# Editing a nanobody against a FlgD/Vpr Ig-like domain

The target was a bacterial FlgD/Vpr Ig-like domain-containing protein.

Target sequence: MMKPITALLFLMVLFAGCTSSSYPFDQVDTEFTFTYDLPENGVVNVVVLNCYMKNVRTLLTNNYQTAGNYSLTWNLRDEDGKRVPDGLYYIRIILEGNIIDTKLYEVY

Starting nanobody, numbered sequentially along the chain: QVQLVESGGGLVQVGGSLRLSCVVSGSVSFNGFIGWYRQAPGKRREMVADILIFGVTAYAGSVKGRFTISRDNAKKTSYLQMNNVKPEDTGVYYCRLETPSSYWGQGTQVTVSS

Predicted starting complex, target first:
Amino acid sequence: MMKPITALLFLMVLFAGCTSSSYPFDQVDTEFTFTYDLPENGVVNVVVLNCYMKNVRTLLTNNYQTAGNYSLTWNLRDEDGKRVPDGLYYIRIILEGNIIDTKLYEVY
Amino acid sequence: QVQLVESGGGLVQVGGSLRLSCVVSGSVSFNGFIGWYRQAPGKRREMVADILIFGVTAYAGSVKGRFTISRDNAKKTSYLQMNNVKPEDTGVYYCRLETPSSYWGQGTQVTVSS
């Protein structure tokens, strides 16, 4: 018999996205900054995906960058400016069409 | 302590196959995503494949269709099946666990010979 999840987790119904049964992830509840390393020069795209691999926000579009370290901010909003549902999100760094890094955050 | 240990590397002939394993141990949840990266001598580290919490995978274009990433959550292990290997697949392969923090293994050498 499954134990009920806490009332807070139950309020994050199946439509709120994917959640884990534990609390081990980096959690964000407001605008935050993340960093990435660019190993070579090129055209960069940075996208935010939900756990179903749907693009909910593009943070950089076809932006040329030189090799180095960068910071970028996400305000937890989708392309329409609406705050995304609570749950797990992936931020993918794409250089010249290739995924070079993925970061994981839990929005709550 | 958290440890990621890669194994299964070695010498493989062009066109051959190799299976890499990454075992995660220590006080960490195996709830994050797993990624595999590689670095050839004189080159920068590049992403090879990752597998997200619910099993969705992504691959670098250079390995798509040839490599398969998988995970066994009960064993806290990820596998990278490398088929039809090419000389450009030579390098040190690292696994990465992304959870509250990023954790890296020490790497395993893969050498593709003709």
């Amino acid at each position: 018999m499954m134990k009920p999840i806490t009332a807070l987790l139950f309020l994050m119904v199946l439509f709120a996205g994917c959640t884990s049964s534990s609390y081990p992830f980096d959690q964000v509840d407001t605008e935050f900054t993340f960093t990435y390393d660019l190993p070579e020069n090129g055209v960069v795209n940075v996208v935010v995906l939900n756990c179903y691999m749907k693009n909910v926000r593009t943070l950089l579009t076809n932006n040329y960058q030189t090799a180095g370290n960068y910071s970028l901010t996400w305000n937890l909003r989708d392309e329409d400016g609406k705050r995304v549902p609570d749950g797990l999100y992936y931020i993918r760094i794409i250089l010249e069409g290739n995924i070079i890094d993925t970061k994981l955050y839990e929005v709550y | 302590q958290v440890q990621l240990v890669e194994s299964g590397g070695g010498l493989v002939q062009v066109g051959g196959s190799l299976r890499l394993s990454c075992v995660v141990s220590g006080s960490v949840s195996f709830n994050g995503f797993i990624g595999w990266y590689r670095q050839a001598p004189g080159k920068r580290r590049e992403m090879v494949a990752d597998i997200l919490i619910f099993g969705v995978t992504a691959y670098a274009g250079s390995v798509k269709g040839r490599f398969t990433i998988s995970r066994d959550n009960a064993k806290k292990t990820s596998y990278l099946q490398m088929n039809n290997v090419k000389p450009e697949d030579t390098g040190v392969y690292y696994c990465r666990l992304e959870t509250p923090s990023s954790y890296w293994g020490q790497g395993t050498q893969v050498t593709v010979s003709s």

All structures and binding outcomes here are computed predictions, with no experimental measurements behind them.

## CDR2 and the adjoining CDR1

In trial 1, F54→Q was likely a setback for binding. Binder F54, in CDR2, had rested against target C18 and C51, and with glutamine there the complex could not be modelled reliably. Losing a nonpolar contact may have mattered in this background, but no new contacts were available to confirm it. The starting design was kept.

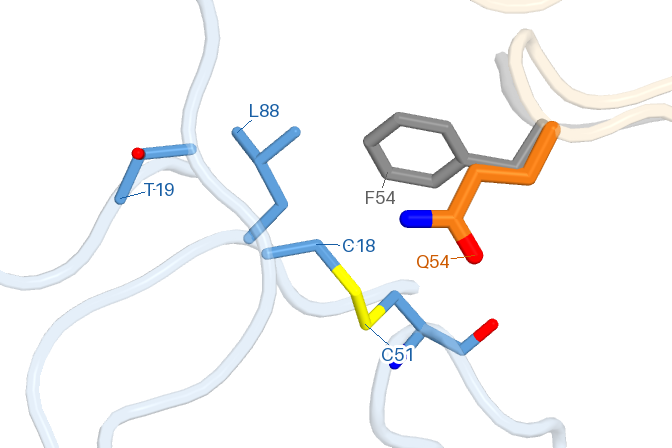
F54→Q near target C18, T19, C51 and L88, with the variant laid onto the earlier design's pose, the old side chain gray, the new one orange and target residues blue. These views use one predicted model apiece and draw its polar contacts as dashes; only those that persist from model to model count as bonds in the text.

In trial 2, introducing F33→D/A58→E decreased predicted affinity. Binder F33, in CDR1, had lain across target T102, K103 and L104, while A58 in CDR2 only grazed target R92 and I99. The variant had no dependable pose and was dropped. Replacing an interface ring with a carboxylate can be costly because the charge must shed water, though either edit could have been responsible.

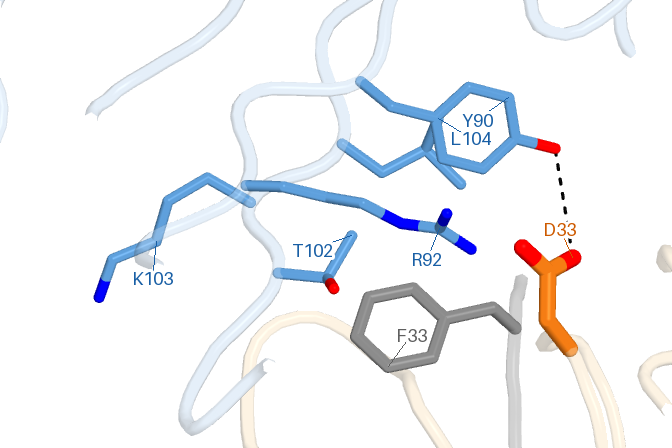
F33→D shown with target Y90, R92, T102, K103 and L104.

In trial 3, F54→Q/A58→D strongly favored predicted binding. Binder Q54 retained contact with target C51, while D58 reached target M53 and formed a salt bridge with R92. The binder's framework also gained hydrogen bonds: R44 to the backbone of target L95, E46 to target N98, and M47 to target I99, backbone to backbone.

Since F54→Q alone had fared worse, the gain pointed to D58, whose negative charge presumably helped anchor the binder at the target's arginine. This variant became the best design so far.

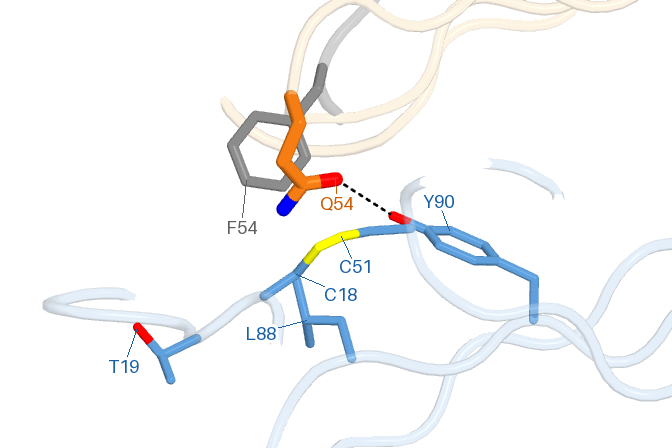
F54→Q shown with target C18, T19, C51, L88 and Y90.

## The CDR faces toward target F25 and Y90

In trial 4, variant T99→L had much lower predicted affinity than the best design so far. Binder T99, in CDR3, had brushed target F25, whereas leucine found no lasting contact. The framework hydrogen bond from E46 to target N98 also disappeared. These changes did not readily explain so large a drop, and the edit was set aside.

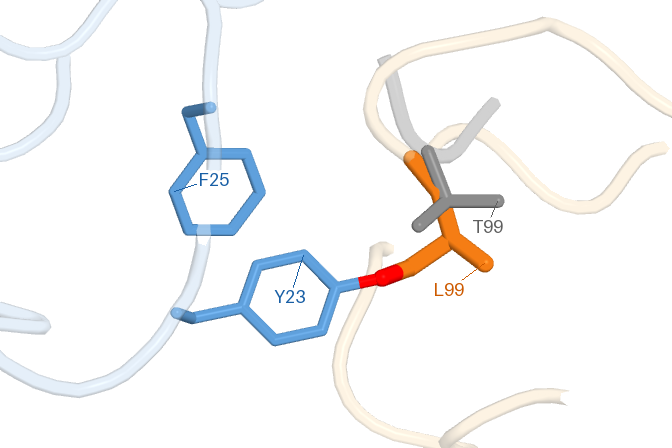
T99→L shown with target Y23 and F25.

In trial 5, L52→D was expected to lower affinity sharply. Binder L52, in CDR2, had nestled among target C51, M53 and Y90, and the aspartate variant could not be placed with confidence. A short, charged side chain probably suited these sulfur-containing and aromatic neighbors poorly. Leucine stayed.

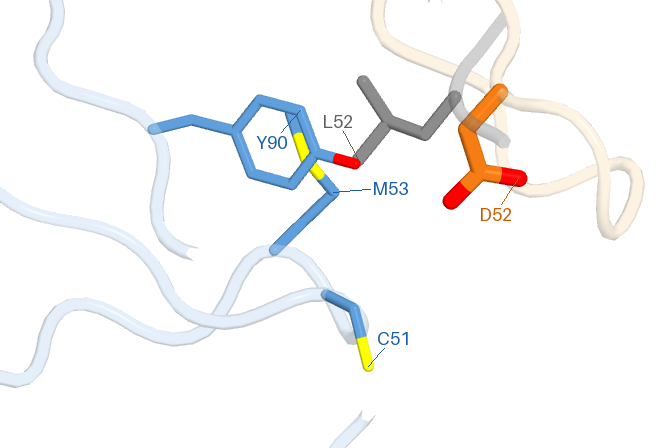
L52→D near target C51, M53 and Y90, with the variant laid onto the earlier design's pose.

In trial 6, when S29→A/F33→M/L52→M was introduced, predicted binding declined. Binder A29, in CDR1, touched target Y23 as serine had. M33 kept target Y90 and T102 but lost L104, and M52 kept target M53 and Y90 but lost C51. Binder R44 also gave up its hydrogen bond to target L95. Flexible methionines may have fitted less snugly than the residues they replaced, but no edit was isolated and none was kept.

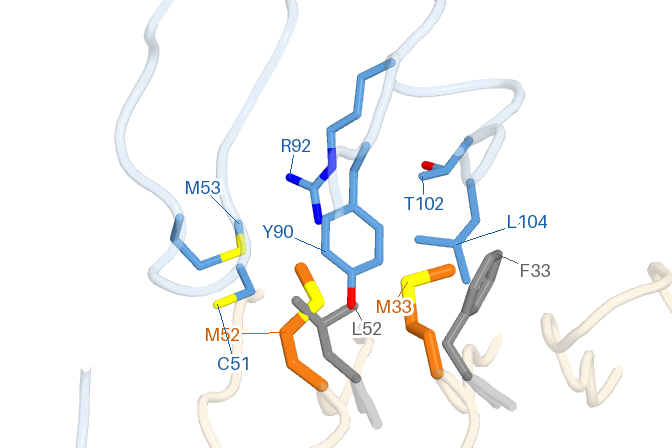
L52→M and F33→M shown with target C51, M53, Y90, R92, T102 and L104.

In trial 7, D50→G/Q54→R/P100→F was likely a major setback for binding. In the binder's CDR2, D50 had formed a salt bridge with target R92 and Q54 had touched target C51, while P100 in CDR3 had leaned on target F25. No reliable complex emerged, and the variant was discarded. Glycine necessarily removed the salt bridge, although the added positive charge or the bulky ring could also have contributed.

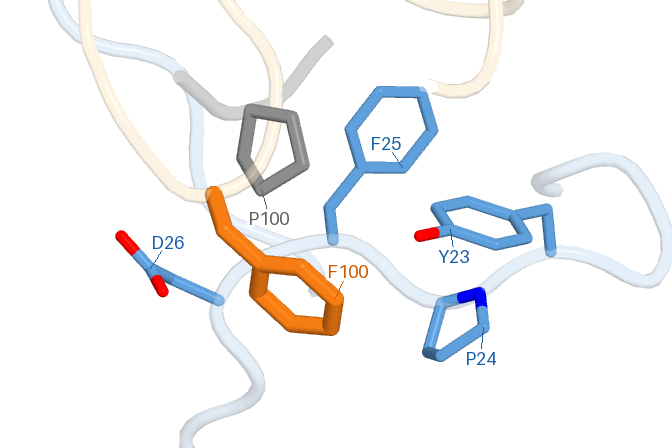
P100→F shown with target Y23, P24, F25 and D26.

## The target's Y23 loop and C51 loop

In trial 8, introducing P100→S increased predicted affinity. Binder S100 preserved proline's contact with target F25 and added a hydrogen bond to target Y23. Serine offers a hydroxyl and a backbone NH, both absent from proline, and it constrains the loop less. Either the new bond or that freedom could account for the gain. The edit was carried forward.

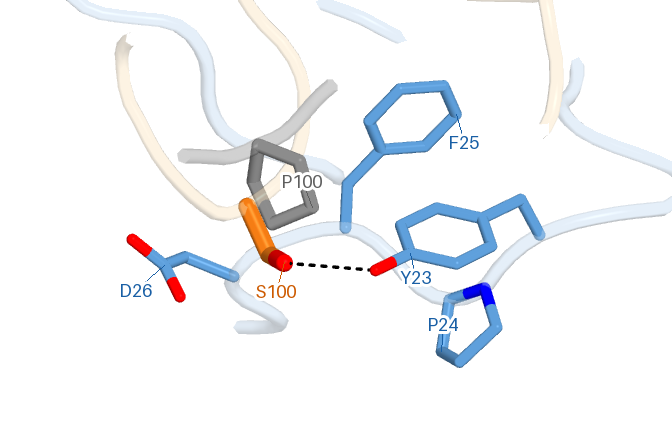
P100→S shown with target Y23, P24, F25 and D26.

In trial 9, N31→I/L52→I/T99→S strongly disfavored predicted binding. Binder N31, in CDR1, had touched target Y23, T99 had by now settled against target Y23 and F25, and L52 still met target C51, M53 and Y90. The variant's pose was too uncertain to interpret. Isoleucine branches closer to the backbone than leucine and may have fitted differently, but the other edits prevented a firm attribution. All were dropped.

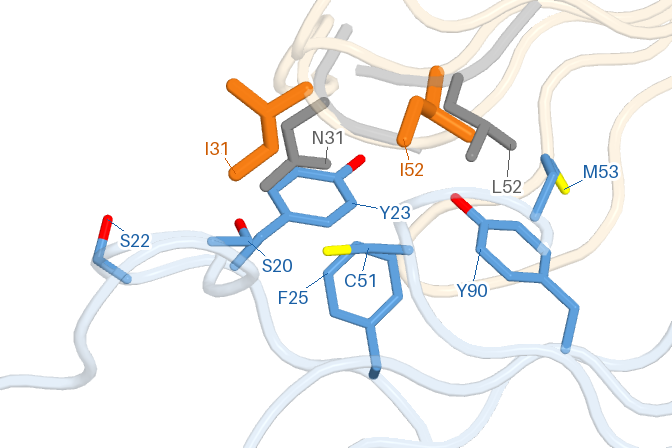
L52→I and N31→I shown with target S20, S22, Y23, F25, C51, M53 and Y90.

In trial 10, variant V56→S had far lower predicted affinity than the best design so far. Binder V56, in CDR2, had pressed against target M53, whereas serine only skimmed target C51, Y52 and M53. The hydrogen bond from binder E46 to target N98 was lost as well. This single edit suggested that valine's compact, nonpolar contact with methionine was important, and valine was retained.

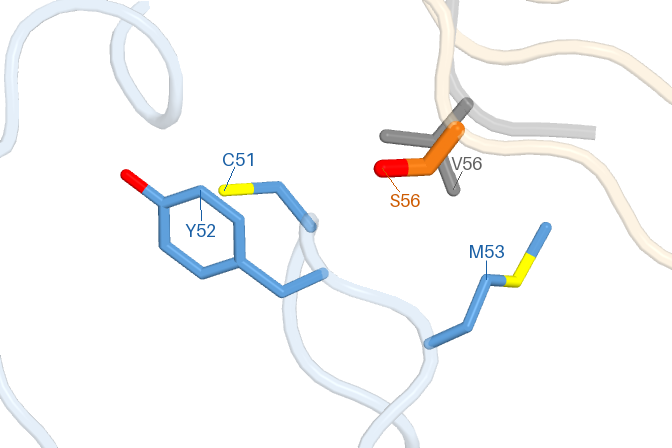
V56→S shown with target C51, Y52 and M53.

## CDR3 beside target K103 and L104

In trial 11, I34→V/E98→L/T99→L was expected to raise affinity substantially. Binder position 34, in CDR1, had no persistent target contact before or after. In CDR3, L98 extended glutamate's contact with target L104 to include K103, and L99 lay against target Y23 and F25 as threonine had. Binder I53 gained contact with target L88 and a backbone hydrogen bond to Y90, while binder F33 lost target L104 and binder L52 lost target C51.

Leucine at 98 plausibly suited the target's leucine and the hydrocarbon stem of its lysine, but no edit could be credited individually. T99→L had fared badly alone, before S100 was present, so its effect apparently depended on its neighbors. All three edits entered the best design so far.

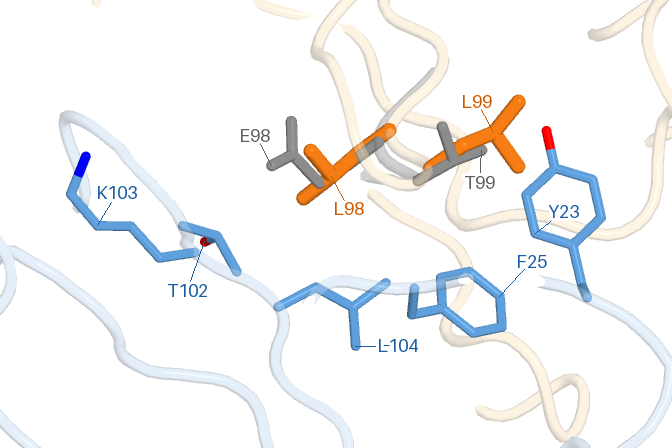
T99→L and E98→L shown with target Y23, F25, T102, K103 and L104.

In trial 12, when V56→W/L98→W/L99→A was introduced, predicted binding declined steeply. Binder W56 met target Y52 in place of M53, W98 kept target L104 but lost K103, and A99 lost target Y23 and scarcely reached F25. The tryptophans may have been too large to sit where the aliphatic residues had, and alanine too short. The variant was not adopted.

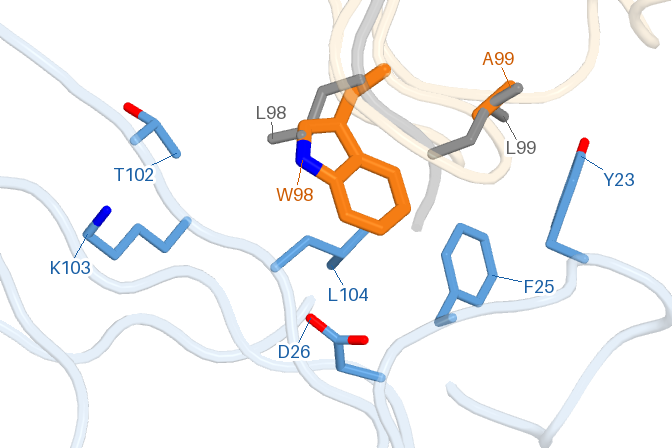
L98→W and L99→A shown with target Y23, F25, D26, T102, K103 and L104.

## Around target M53 and R92

In trial 13, L52→Y/V56→F/D58→Y was likely a severe setback for binding. All three original binder residues had touched target M53, with L52 also meeting target Y90 and D58 pairing with target R92. The variant yielded no trustworthy pose and was dropped. Crowding aromatic rings around one methionine while removing a salt bridge was a plausible cause.

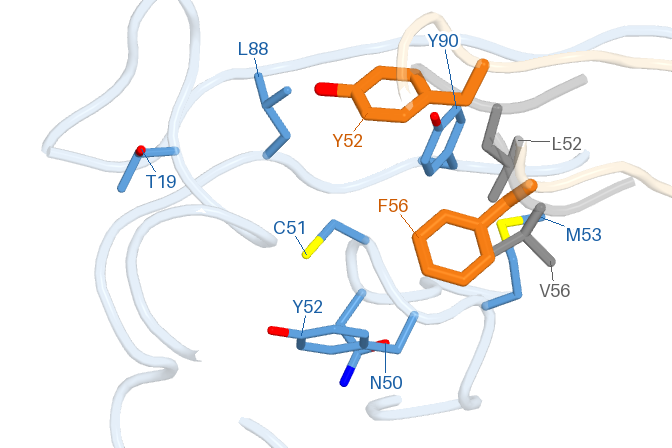
L52→Y and V56→F shown with target T19, N50, C51, Y52, M53, L88 and Y90.

In trial 14, introducing L52→F/Q54→F/D58→N greatly decreased predicted affinity. Binder F52 maintained contact with target M53 and Y90, and F54 touched target C51 but not C18, which Q54 had by then reached. Neutral N58 lost the salt bridge and only grazed target M53, R92 and I99. Binder L98 gained target T102, but binder E46 parted from target N98 and binder I53 from target L88. The drop was consistent with a need for negative charge at 58, though the phenylalanines may have shared the blame. None of the edits was kept.

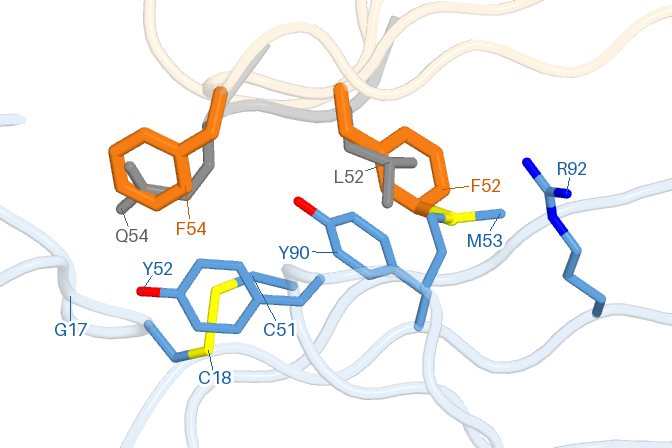
L52→F and Q54→F shown with target G17, C18, C51, Y52, M53, Y90 and R92.

In trial 15, Q54→L had an essentially neutral influence on predicted binding. Binder L54 held on to target C51 and exchanged C18 for Y52. With the rest of this interface in place, the position appeared to accept either a polar or a nonpolar side chain of moderate size. Glutamine remained.

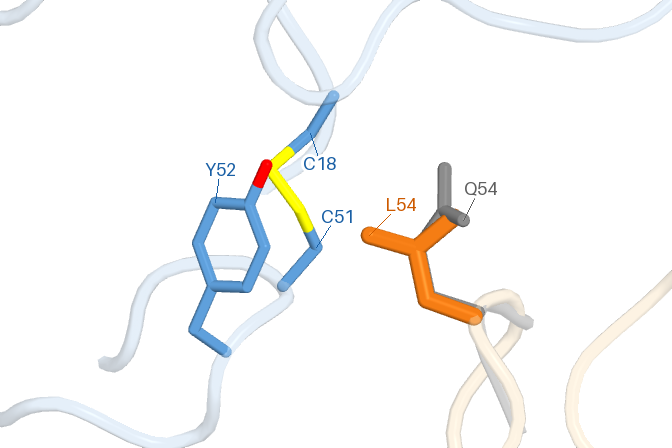
Q54→L shown with target C18, C51 and Y52.

In trial 16, variant D50→W/S100→M had much lower predicted affinity than the best design so far. Binder D50 had paired with target R92, and S100 had sat against target F25. The variant could not be reliably positioned and was discarded. As in trial 7, losing the acid at 50 coincided with a larger residue at 100, so the two effects could not be separated.

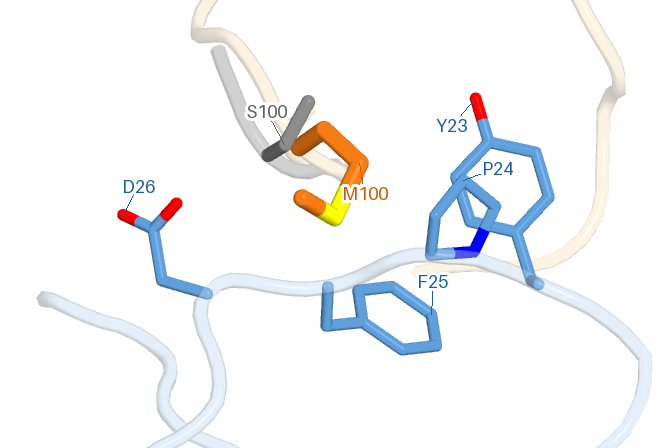
S100→M near target Y23, P24, F25 and D26, with the variant laid onto the earlier design's pose.

## The resulting interface

The best design overall came from trial 11 and carried I34→V/F54→Q/A58→D/E98→L/T99→L/P100→S. Its interface was modelled with confidence, and its predicted binding was far better than that of the starting nanobody.

Final sequence: QVQLVESGGGLVQVGGSLRLSCVVSGSVSFNGFVGWYRQAPGKRREMVADILIQGVTDYAGSVKGRFTISRDNAKKTSYLQMNNVKPEDTGVYYCRLLLSSSYWGQGTQVTVSS

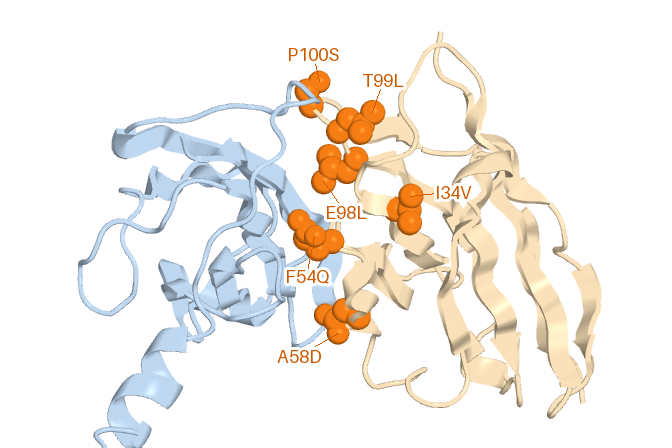
The whole final complex, with the target pale blue, the binder pale orange and side chains that differ from the start as orange spheres.

## What this target wants from a binder

The predictions favored acidic residues at binder positions 50 and 58, both paired with target R92. Beside them, they favored moderately sized nonpolar side chains, L52 and V56, against target M53, with binder L52 and F33 also covering target Y90. Binder position 54 accepted glutamine or leucine once the surrounding contacts were established.

In CDR3, the favored combination placed L98 against target K103 and L104, L99 against target Y23 and F25, and a small serine at 100. Serine's hydrogen bond to Y23 did not persist in the final model, so its benefit may have involved loop shape. Binder R96 paired with target D101, and framework R44, E46 and M47 held target E40, L95, N98 and I99, although these binder positions were never edited.

The predictions argued against aspartate at binder position 52 and serine at 56. Less directly, since the edits came in groups, they argued against removing either acid facing target R92 or adding bulky residues at binder positions 52, 56, 98 and 100. Context mattered too: F54→Q and T99→L each lowered predicted binding alone, yet both belonged to the best design.